Client: The target is the Colicin D immunity protein domain-containing protein from Rhodococcus.

Target sequence: MSAIGRAAEQALIFIPTIEAFVDGRNNADVFEKAYLRLVKRTPGILEREVSEIVNGLFGDVDAYVAEDRLRGDDDLDAGQLLTCATAALVKLRQLSRDG

Starting nanobody: AVQLQASGGGFVQPGGSLRLSCAASGFTFSSYAMGWFRQAPGKEREFVSAIMKKLGFTYYADSVKGRFTISRDNSKNTVYLQMNSLRAEDTATYYCARLRLGFGGSPLDPSTASVWGQGTQVTVSS

Computed backbone of the complex, before any changes:
């Protein structure tokens, strides 16, 4: 299987969890837990194009703080996390189609 | 003032071990992901390892996987790098960094460092 085909298959691993948040089926707190668990459970080496997106979104989730009074200047709120997740979803969908 | 003070470098023979420490001050340490980077003379600064604030999730460069272990102690505002099975190619100045993640910033990318420590020298030689 080609690197492009592997990247497309790998993108499909992450899309459902991100879609649920972007579509409003899960809130930010549910998404946070689901995404962190998904990344921890996904074995092996991701193709570079997928890993860049996945690690970037992992960083966004790590920066997310639900409670306003605990959120610092460098932290994300739920709306900012949604913006990041939407951008990641677009990129992953493109990779899944290129395969 | 935000400061990172790296220490624990030195001279060691191939196969030896060192433990680097990075003491942080001037910010809420537990609220940030932290990383280690290194720079050999004439080379660009490269990623070594990172530790997230959530779940203690860690990243390692392929060249150090299985030999280096990053950890953090939020009660001491300190991040550590345990380096085992050291090789000549590990010779470099090691820098700790506070990472500013979010908006797609990767923990593996030196451009996410918002604060750099001054570095500590590690020299691996027979």
């Amino acid at each position: 299987m080609s690197a492009i085909g592997r990247a497309a298959e790998q993108a499909l691993i992450f899309i459902p969890t991100i879609e649920a948040f972007v579509d409003g089926r899960n809130n930010a707190d549910v998404f946070e837990k689901a995404y962190l668990r998904l990344v921890k459970r996904t074995p092996g080496i991701l193709e570079r194009e997928v890993s860049e997106i996945v690690n970037g979104l992992f960083g966004d989730v790590d920066a997310y703080v639900a409670e306003d009074r605990l959120r610092g200047d460098d932290d994300l709120d739920a709306g900012q996390l949604l913006t990041c997740a939407t951008a990641a979803l677009v990129k992953l969908r493109q990779l899944s189609r290129d395969g | 003032a935000v400061q990172l003070q790296a220490s624990g470098g030195g001279f060691v023979q191939p196969g030896g071990s060192l433990r680097l420490s990075c003491a942080a001050s001037g910010f809420t340490f537990s609220s940030y992901a932290m990383g280690w980077f290194r720079q050999a003379p004439g080379k660009e600064r490269e990623f070594v390892s990172a530790i997230m604030k959530k779940l203690g999730f860690t990243y390692y460069a392929d060249s150090v996987k299985g030999r280096f272990t990053i950890s953090r102690d939020n009660s001491k505002n300190t991040v550590y790098l345990q380096m085992n099975s050291l090789r000549a190619e590990d010779t470099a100045t090691y820098y700790c960094a506070r990472l500013r993640l979010g908006f797609g910033g990767s923990p593996l990318d030196p451009s996410t460092a918002s604060v750099w420590g001054q570095g500590t020298q590690v020299t691996v030689s027979s």

Consultant: Every structure and effect on binding here is computed rather than measured, a judgment drawn from how a prediction model scores the interface.

Client: Numbering sequentially along each chain, what does R100Y/G102Q do in the first round?

Consultant: It is predicted to impair binding severely, so the starting nanobody remains the working design. In its CDR3, Arg100 rests against target Asp74, and Gly102 skims target Gly59, Asp60, Ala63 and Leu76. The edited binder cannot be placed reliably. Lost positive charge or crowding at the glycine could be responsible.

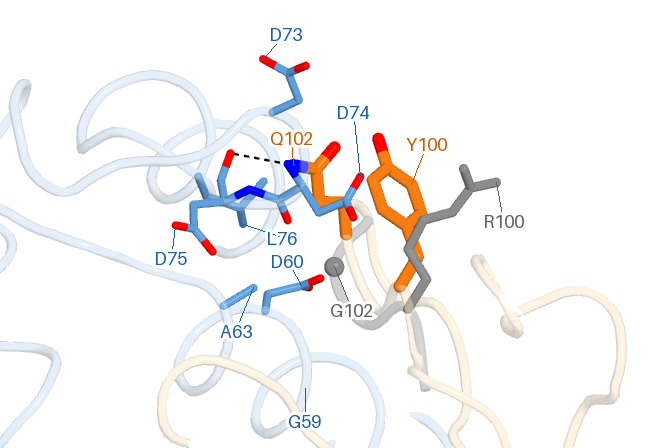
R100Y/G102Q near target Asp60, Ala63, Asp74 and Leu76, with old side chains gray, new ones orange and target residues blue. These views use one predicted model apiece and draw its polar contacts as dashes; the text follows the consensus of the predictions, so the two can differ.

Client: What about A33K/M52F?

Consultant: That is a far poorer predicted binder. Binder Ala33 lies at the edge of target Asp62, while binder Met52 sits against target Phe58 and Asp62. No dependable arrangement emerges afterward. Both replacements are larger, so space may be limiting.

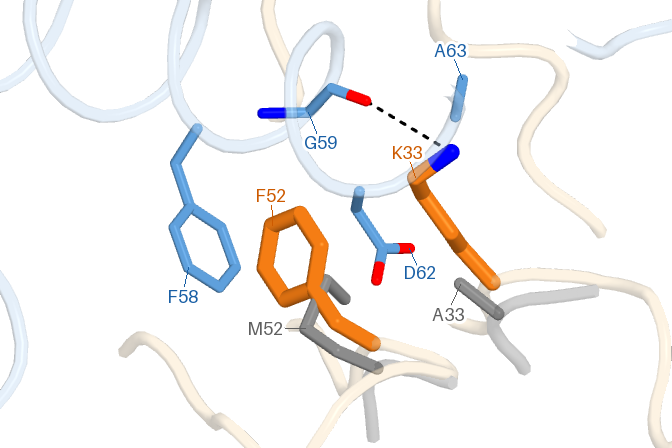
A33K/M52F beside target Phe58, Gly59, Asp62 and Ala63.

Client: And L55D?

Consultant: It is expected to enhance affinity and enters the working design. In CDR2, Leu55 makes a hydrophobic contact with target Leu36. Aspartate instead forms a salt bridge with target Lys40, one helical turn along. Pairing with that charge appears to be worth more than the nonpolar contact.

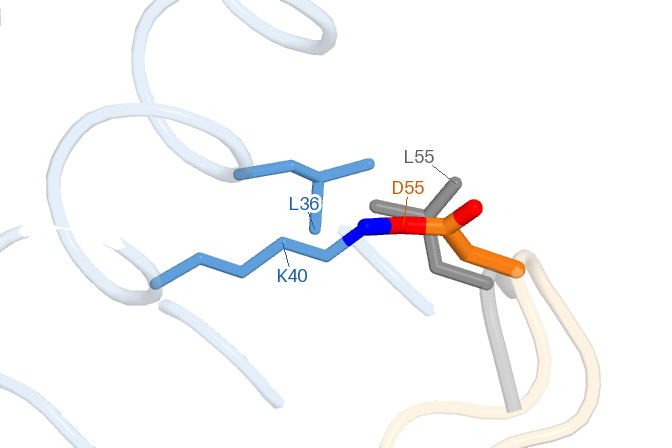
L55D with target Leu36 and Lys40.

Client: How does S106N/L108M fare?

Consultant: It is inferior by the score and is dropped. Both CDR3 positions brush target Asn55 before and after. Binder position 106 also stays near target Gly56 and, as asparagine, just reaches target Glu52. These faint contacts don't explain the decline.

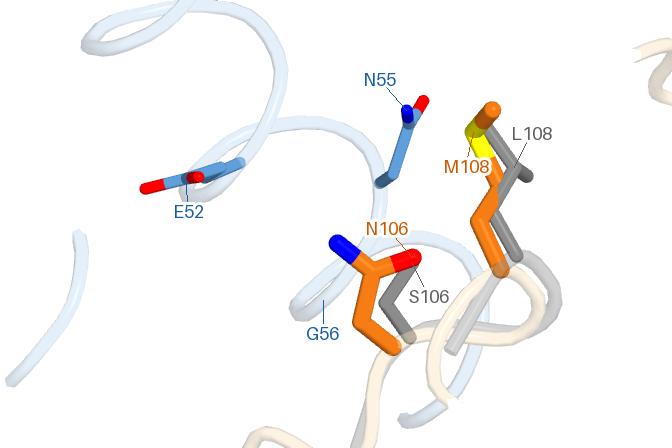
S106N/L108M near target Glu52, Asn55 and Gly56.

Client: What happens with K53N/L101K/G102H?

Consultant: Predicted binding is sharply reduced. Binder Lys53 normally contacts target Asp62 and forms a salt bridge with target Asp75, while binder Leu101 covers target Gly59. The edits remove that lysine's charge, put a charge in place of the leucine and enlarge binder Gly102. Any could matter, and the new complex is too uncertain to interpret.

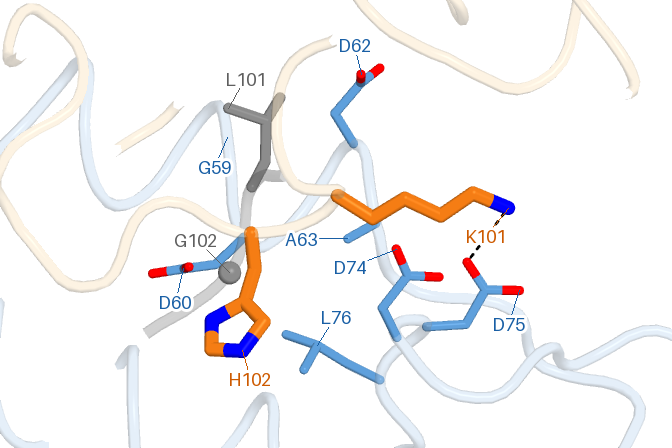
L101K/G102H among target Gly59, Asp60, Asp62, Asp75 and Leu76.

Client: And S31N/G105R?

Consultant: This pair is predicted to improve binding, and both edits are carried forward. Binder position 31, in CDR1, gives up a marginal contact with target Asp75. Binder Arg105, like the glycine before it, only grazes target Gly56, Gly59 and Asp60, while binder Leu101 gains contact with target Asp62. Extra positive charge may suit this acidic surface, but the arginine shows no salt bridge, and neither edit can be credited alone.

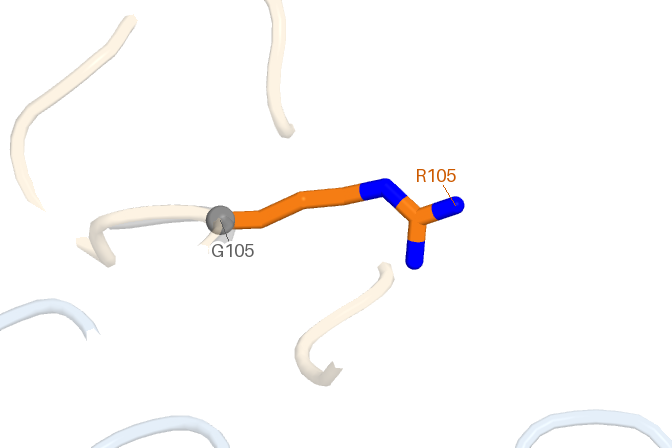
G105R, with no target residue close enough to draw.

Client: What does G56D do?

Consultant: Predicted binding is essentially unchanged, so the working design keeps its glycine. Neither residue at this CDR2 position makes lasting contact with the target, which may explain the indifference.

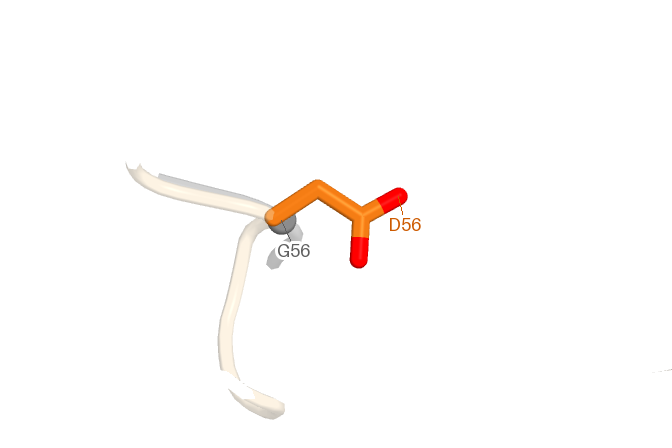
G56D, with no target residue within drawing range.

Client: And R100E?

Consultant: It is expected to reduce affinity. In the working design, Arg100 forms a salt bridge with target Asp74. Glutamate puts a negative charge beside that same carboxylate, and binder Tyr32 also stops resting against it. Replacing attraction with repulsion is the likely cost, so the arginine stays.

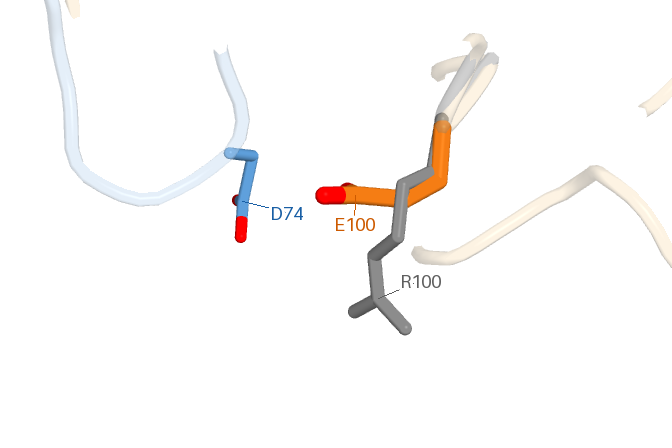
R100E beside target Asp74.

Client: How about K54N/F103M?

Consultant: It is far inferior by the score. Binder Lys54 makes a salt bridge with target Glu32 and hydrogen bonds to the backbone of target Val61 and Tyr64. Asparagine loses these and bonds only to target Asp62. Binder Met103 keeps the backbone bond to target Asp60 and the contact with target Leu76, exchanging target Gln80 for Cys84. Elsewhere, binder Tyr32 lets go of target Asp74, and the bridge to target Lys40 breaks. Losing lysine's reach and charge is a plausible cause, though it is not isolated.

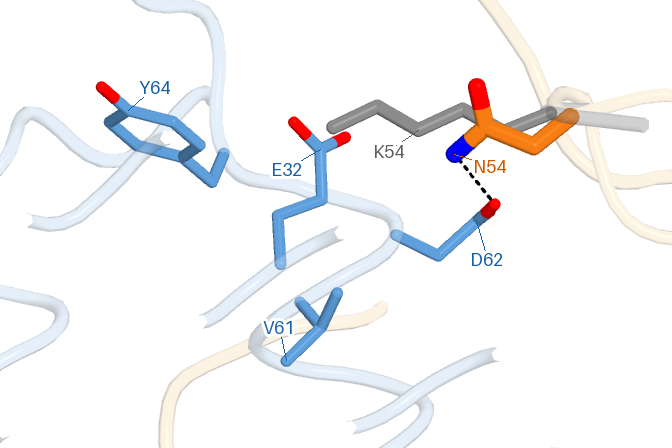
K54N with target Glu32, Val61, Asp62 and Tyr64.

Client: What comes of D55F/G102A?

Consultant: Predicted binding falls steeply. Phenylalanine at binder position 55 trades the salt bridge with target Lys40 for contact with target Glu32 and Leu36. Binder Ala102 presses against target Leu76, while binder Tyr32, Lys54 and Leu101 each lose some packing. The missing bridge may hurt, or the added methyl may displace CDR3.

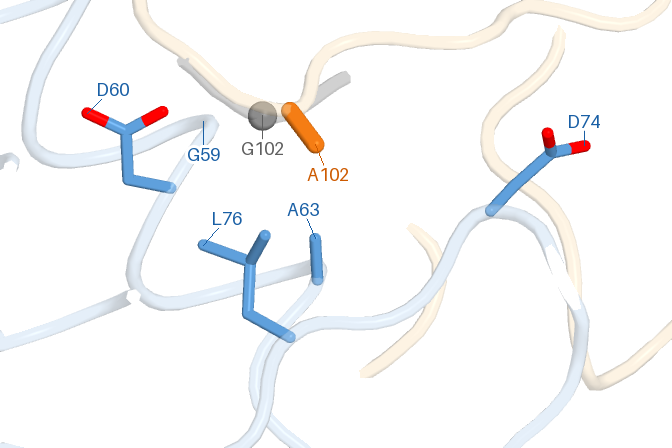
G102A among target Gly59, Asp60, Ala63, Asp74 and Leu76.

Client: And F103G/S106N/P110V?

Consultant: This is a better predicted binder, and all three edits join the working design. Binder Gly103 gives up the ring's contacts with target Leu76 and Gln80 but keeps the backbone hydrogen bond to target Asp60, suggesting that the ring is dispensable. Binder Asn106 lightly meets target Glu52, Asn55 and Gly56, and binder position 110 has no persistent contact either way. The loop may settle more comfortably, but the contacts don't account for the gain or single out an edit.

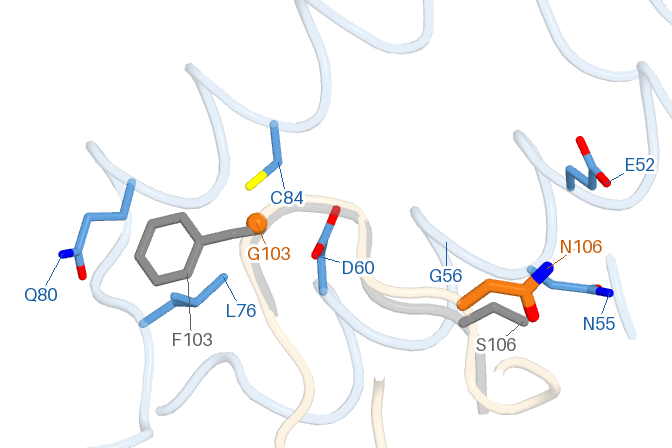
F103G/S106N with target Glu52, Asn55, Asp60, Leu76 and Gln80.

Client: What does K54R/N106S/L108G give?

Consultant: It is predicted to impair binding greatly. Binder Arg54 keeps lysine's bonds, adds a salt bridge with target Asp62 and reaches target Leu36. However, binder Asp55 loses its bridge to target Lys40, and binder positions 106 and 108 lose slight contacts with target Glu52 and Asn55, respectively. A richer network around one residue need not mean a better predicted interface.

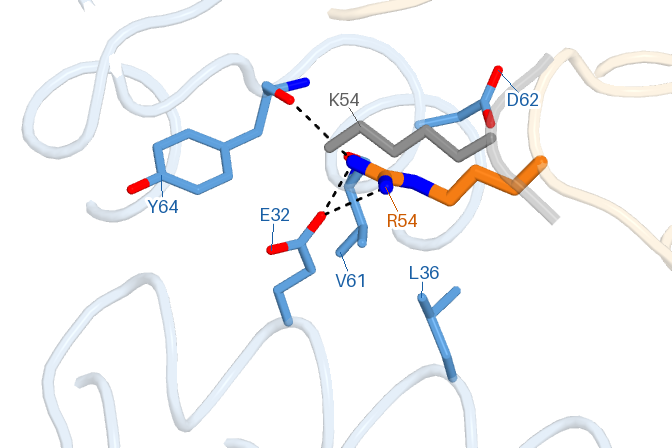
K54R with target Glu32, Leu36, Val61, Asp62 and Tyr64.

Client: And K54R/R98H?

Consultant: Expected affinity is again much lower. Binder Arg54 makes similar additions, while histidine at binder position 98 loses arginine's glancing contact with target Asp74. The bridge to target Lys40 survives, so its loss cannot explain both rounds. The shared K54R is the natural suspect, perhaps for its bulkier tip, but it never appears alone and the contacts show no clear fault.

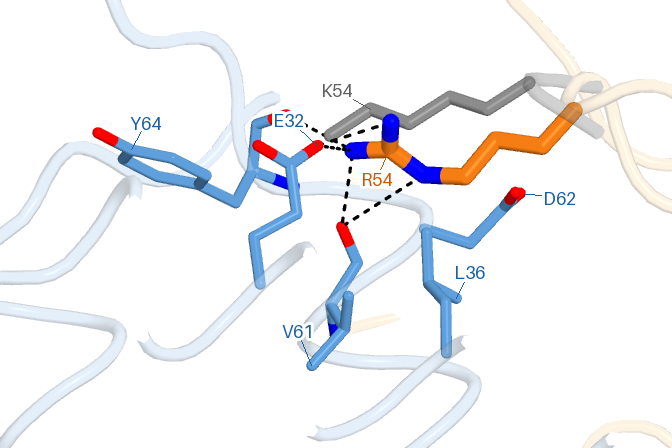
K54R beside target Glu32, Leu36 and Asp62.

Client: How does Y59V/G104N turn out?

Consultant: It makes a much poorer predicted binder. Binder Tyr59 lies against target Asn55 and Phe58, and the shorter valine holds neither. Binder Asn104 keeps its backbone bond to target Asp60 and adds a side-chain bond. Meanwhile, binder Phe57 shifts from target Val39 toward Leu36, and the bridge to target Lys40 disappears. The new bond apparently cannot offset these disturbances.

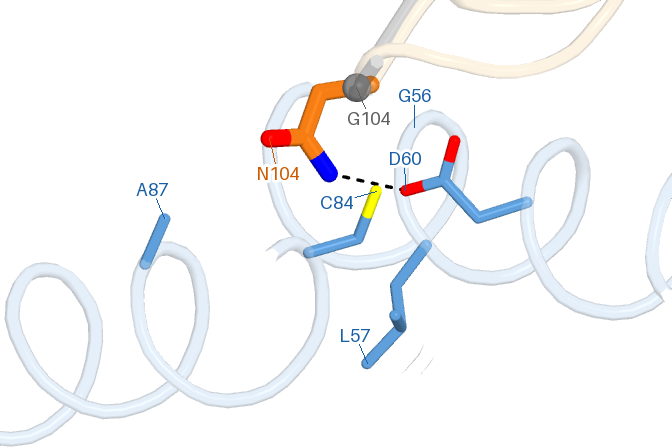
G104N near target Gly56, Leu57, Asp60 and Cys84.

Client: What about R105G/N106D?

Consultant: Predicted binding is greatly reduced. Binder Arg105 skirts target Asn55, Gly56 and Asp60, whereas glycine stays near only the target's Gly56. Binder Asp106 keeps asparagine's light contacts, including target Glu52. The contacts change little, but both edits make the loop more negative beside an acidic helix, which may be the problem.

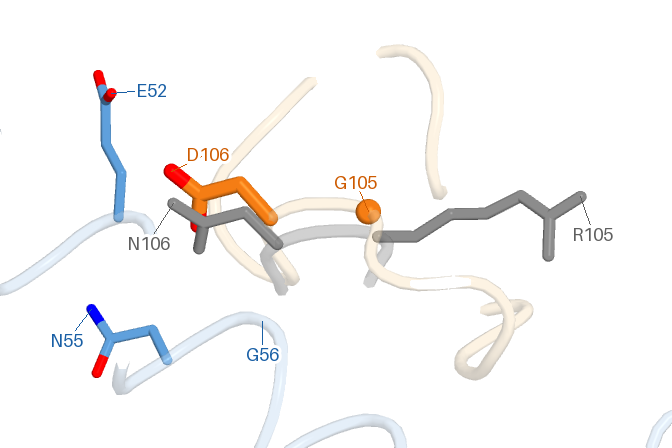
R105G/N106D with target Glu52, Asn55 and Gly56.

Client: And L101S/R105S/L108Y?

Consultant: By the score, it is far inferior. The binder gives up the leucine lying over target Gly59 and Asp62, loses the arginine near target Asp60 and gains a ring where it brushed target Asn55. Without a trustworthy modelled complex, the cause stays open.

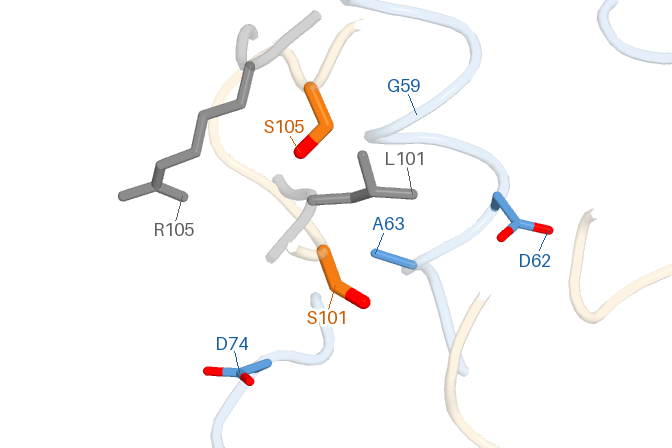
L101S/R105S near target Gly59, Asp62, Ala63 and Asp74.

Client: What does K53F/L101H do?

Consultant: It is expected to reduce affinity drastically. Phenylalanine cannot reproduce the salt bridge from binder Lys53 to target Asp75, and histidine puts a polar ring where binder Leu101 meets target Gly59 and Asp62. Either could be costly, although the binder's new position is unresolved.

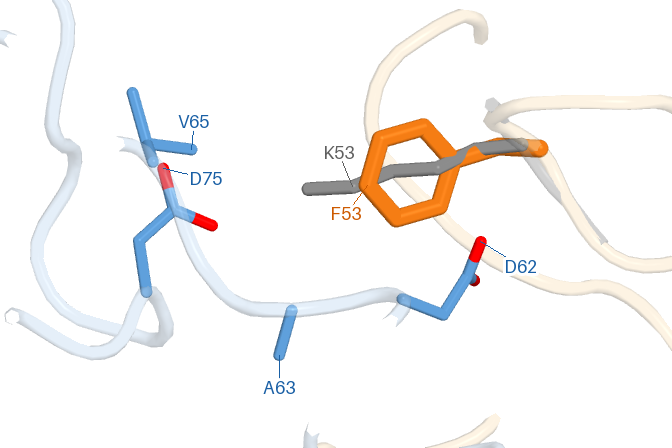
K53F with target Asp62, Ala63, Val65 and Asp75.

Client: Which design is best overall?

Consultant: The one carrying S31N/L55D/F103G/G105R/S106N/P110V. It is a far better predicted binder than the start, and its interface is modelled with confidence.

Final sequence: AVQLQASGGGFVQPGGSLRLSCAASGFTFSNYAMGWFRQAPGKEREFVSAIMKKDGFTYYADSVKGRFTISRDNSKNTVYLQMNSLRAEDTATYYCARLRLGGGRNPLDVSTASVWGQGTQVTVSS

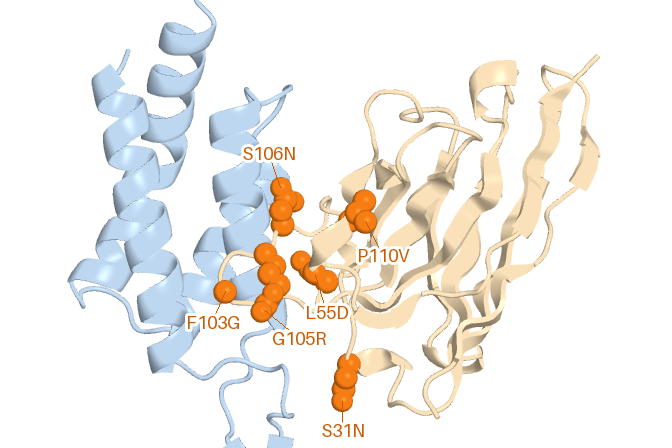
The whole final complex, with the target pale blue, the binder pale orange and side chains that differ from the start as orange spheres.

Client: So what does this target want from a binder?

Consultant: The predictions favor matched charges on a mostly acidic surface. Binder Lys53, Lys54 and Arg100 pair with target Asp75, Glu32 and Asp74, respectively, while binder Asp55 answers target Lys40. Single edits support the choices at binder positions 55 and 100; the other preferences rest on combined edits and contacts.

They also favor hydrophobic or aromatic side chains along the target's helices: binder Met52, Phe57 and Tyr59 around target Phe58, and binder Leu101 over target Gly59. Backbone hydrogen bonds join binder Lys53 and Lys54 to target Asp62, and binder positions 103 and 104 to target Asp60, where glycines suffice. Binder Tyr32 adds a hydrogen bond to target Asp74.

On the binder, the predictions argue against making CDR3 more negative, enlarging Gly102, crowding positions 33 and 52, or replacing Lys53, Tyr59 or Leu101. They favor keeping lysine at position 54, even over arginine.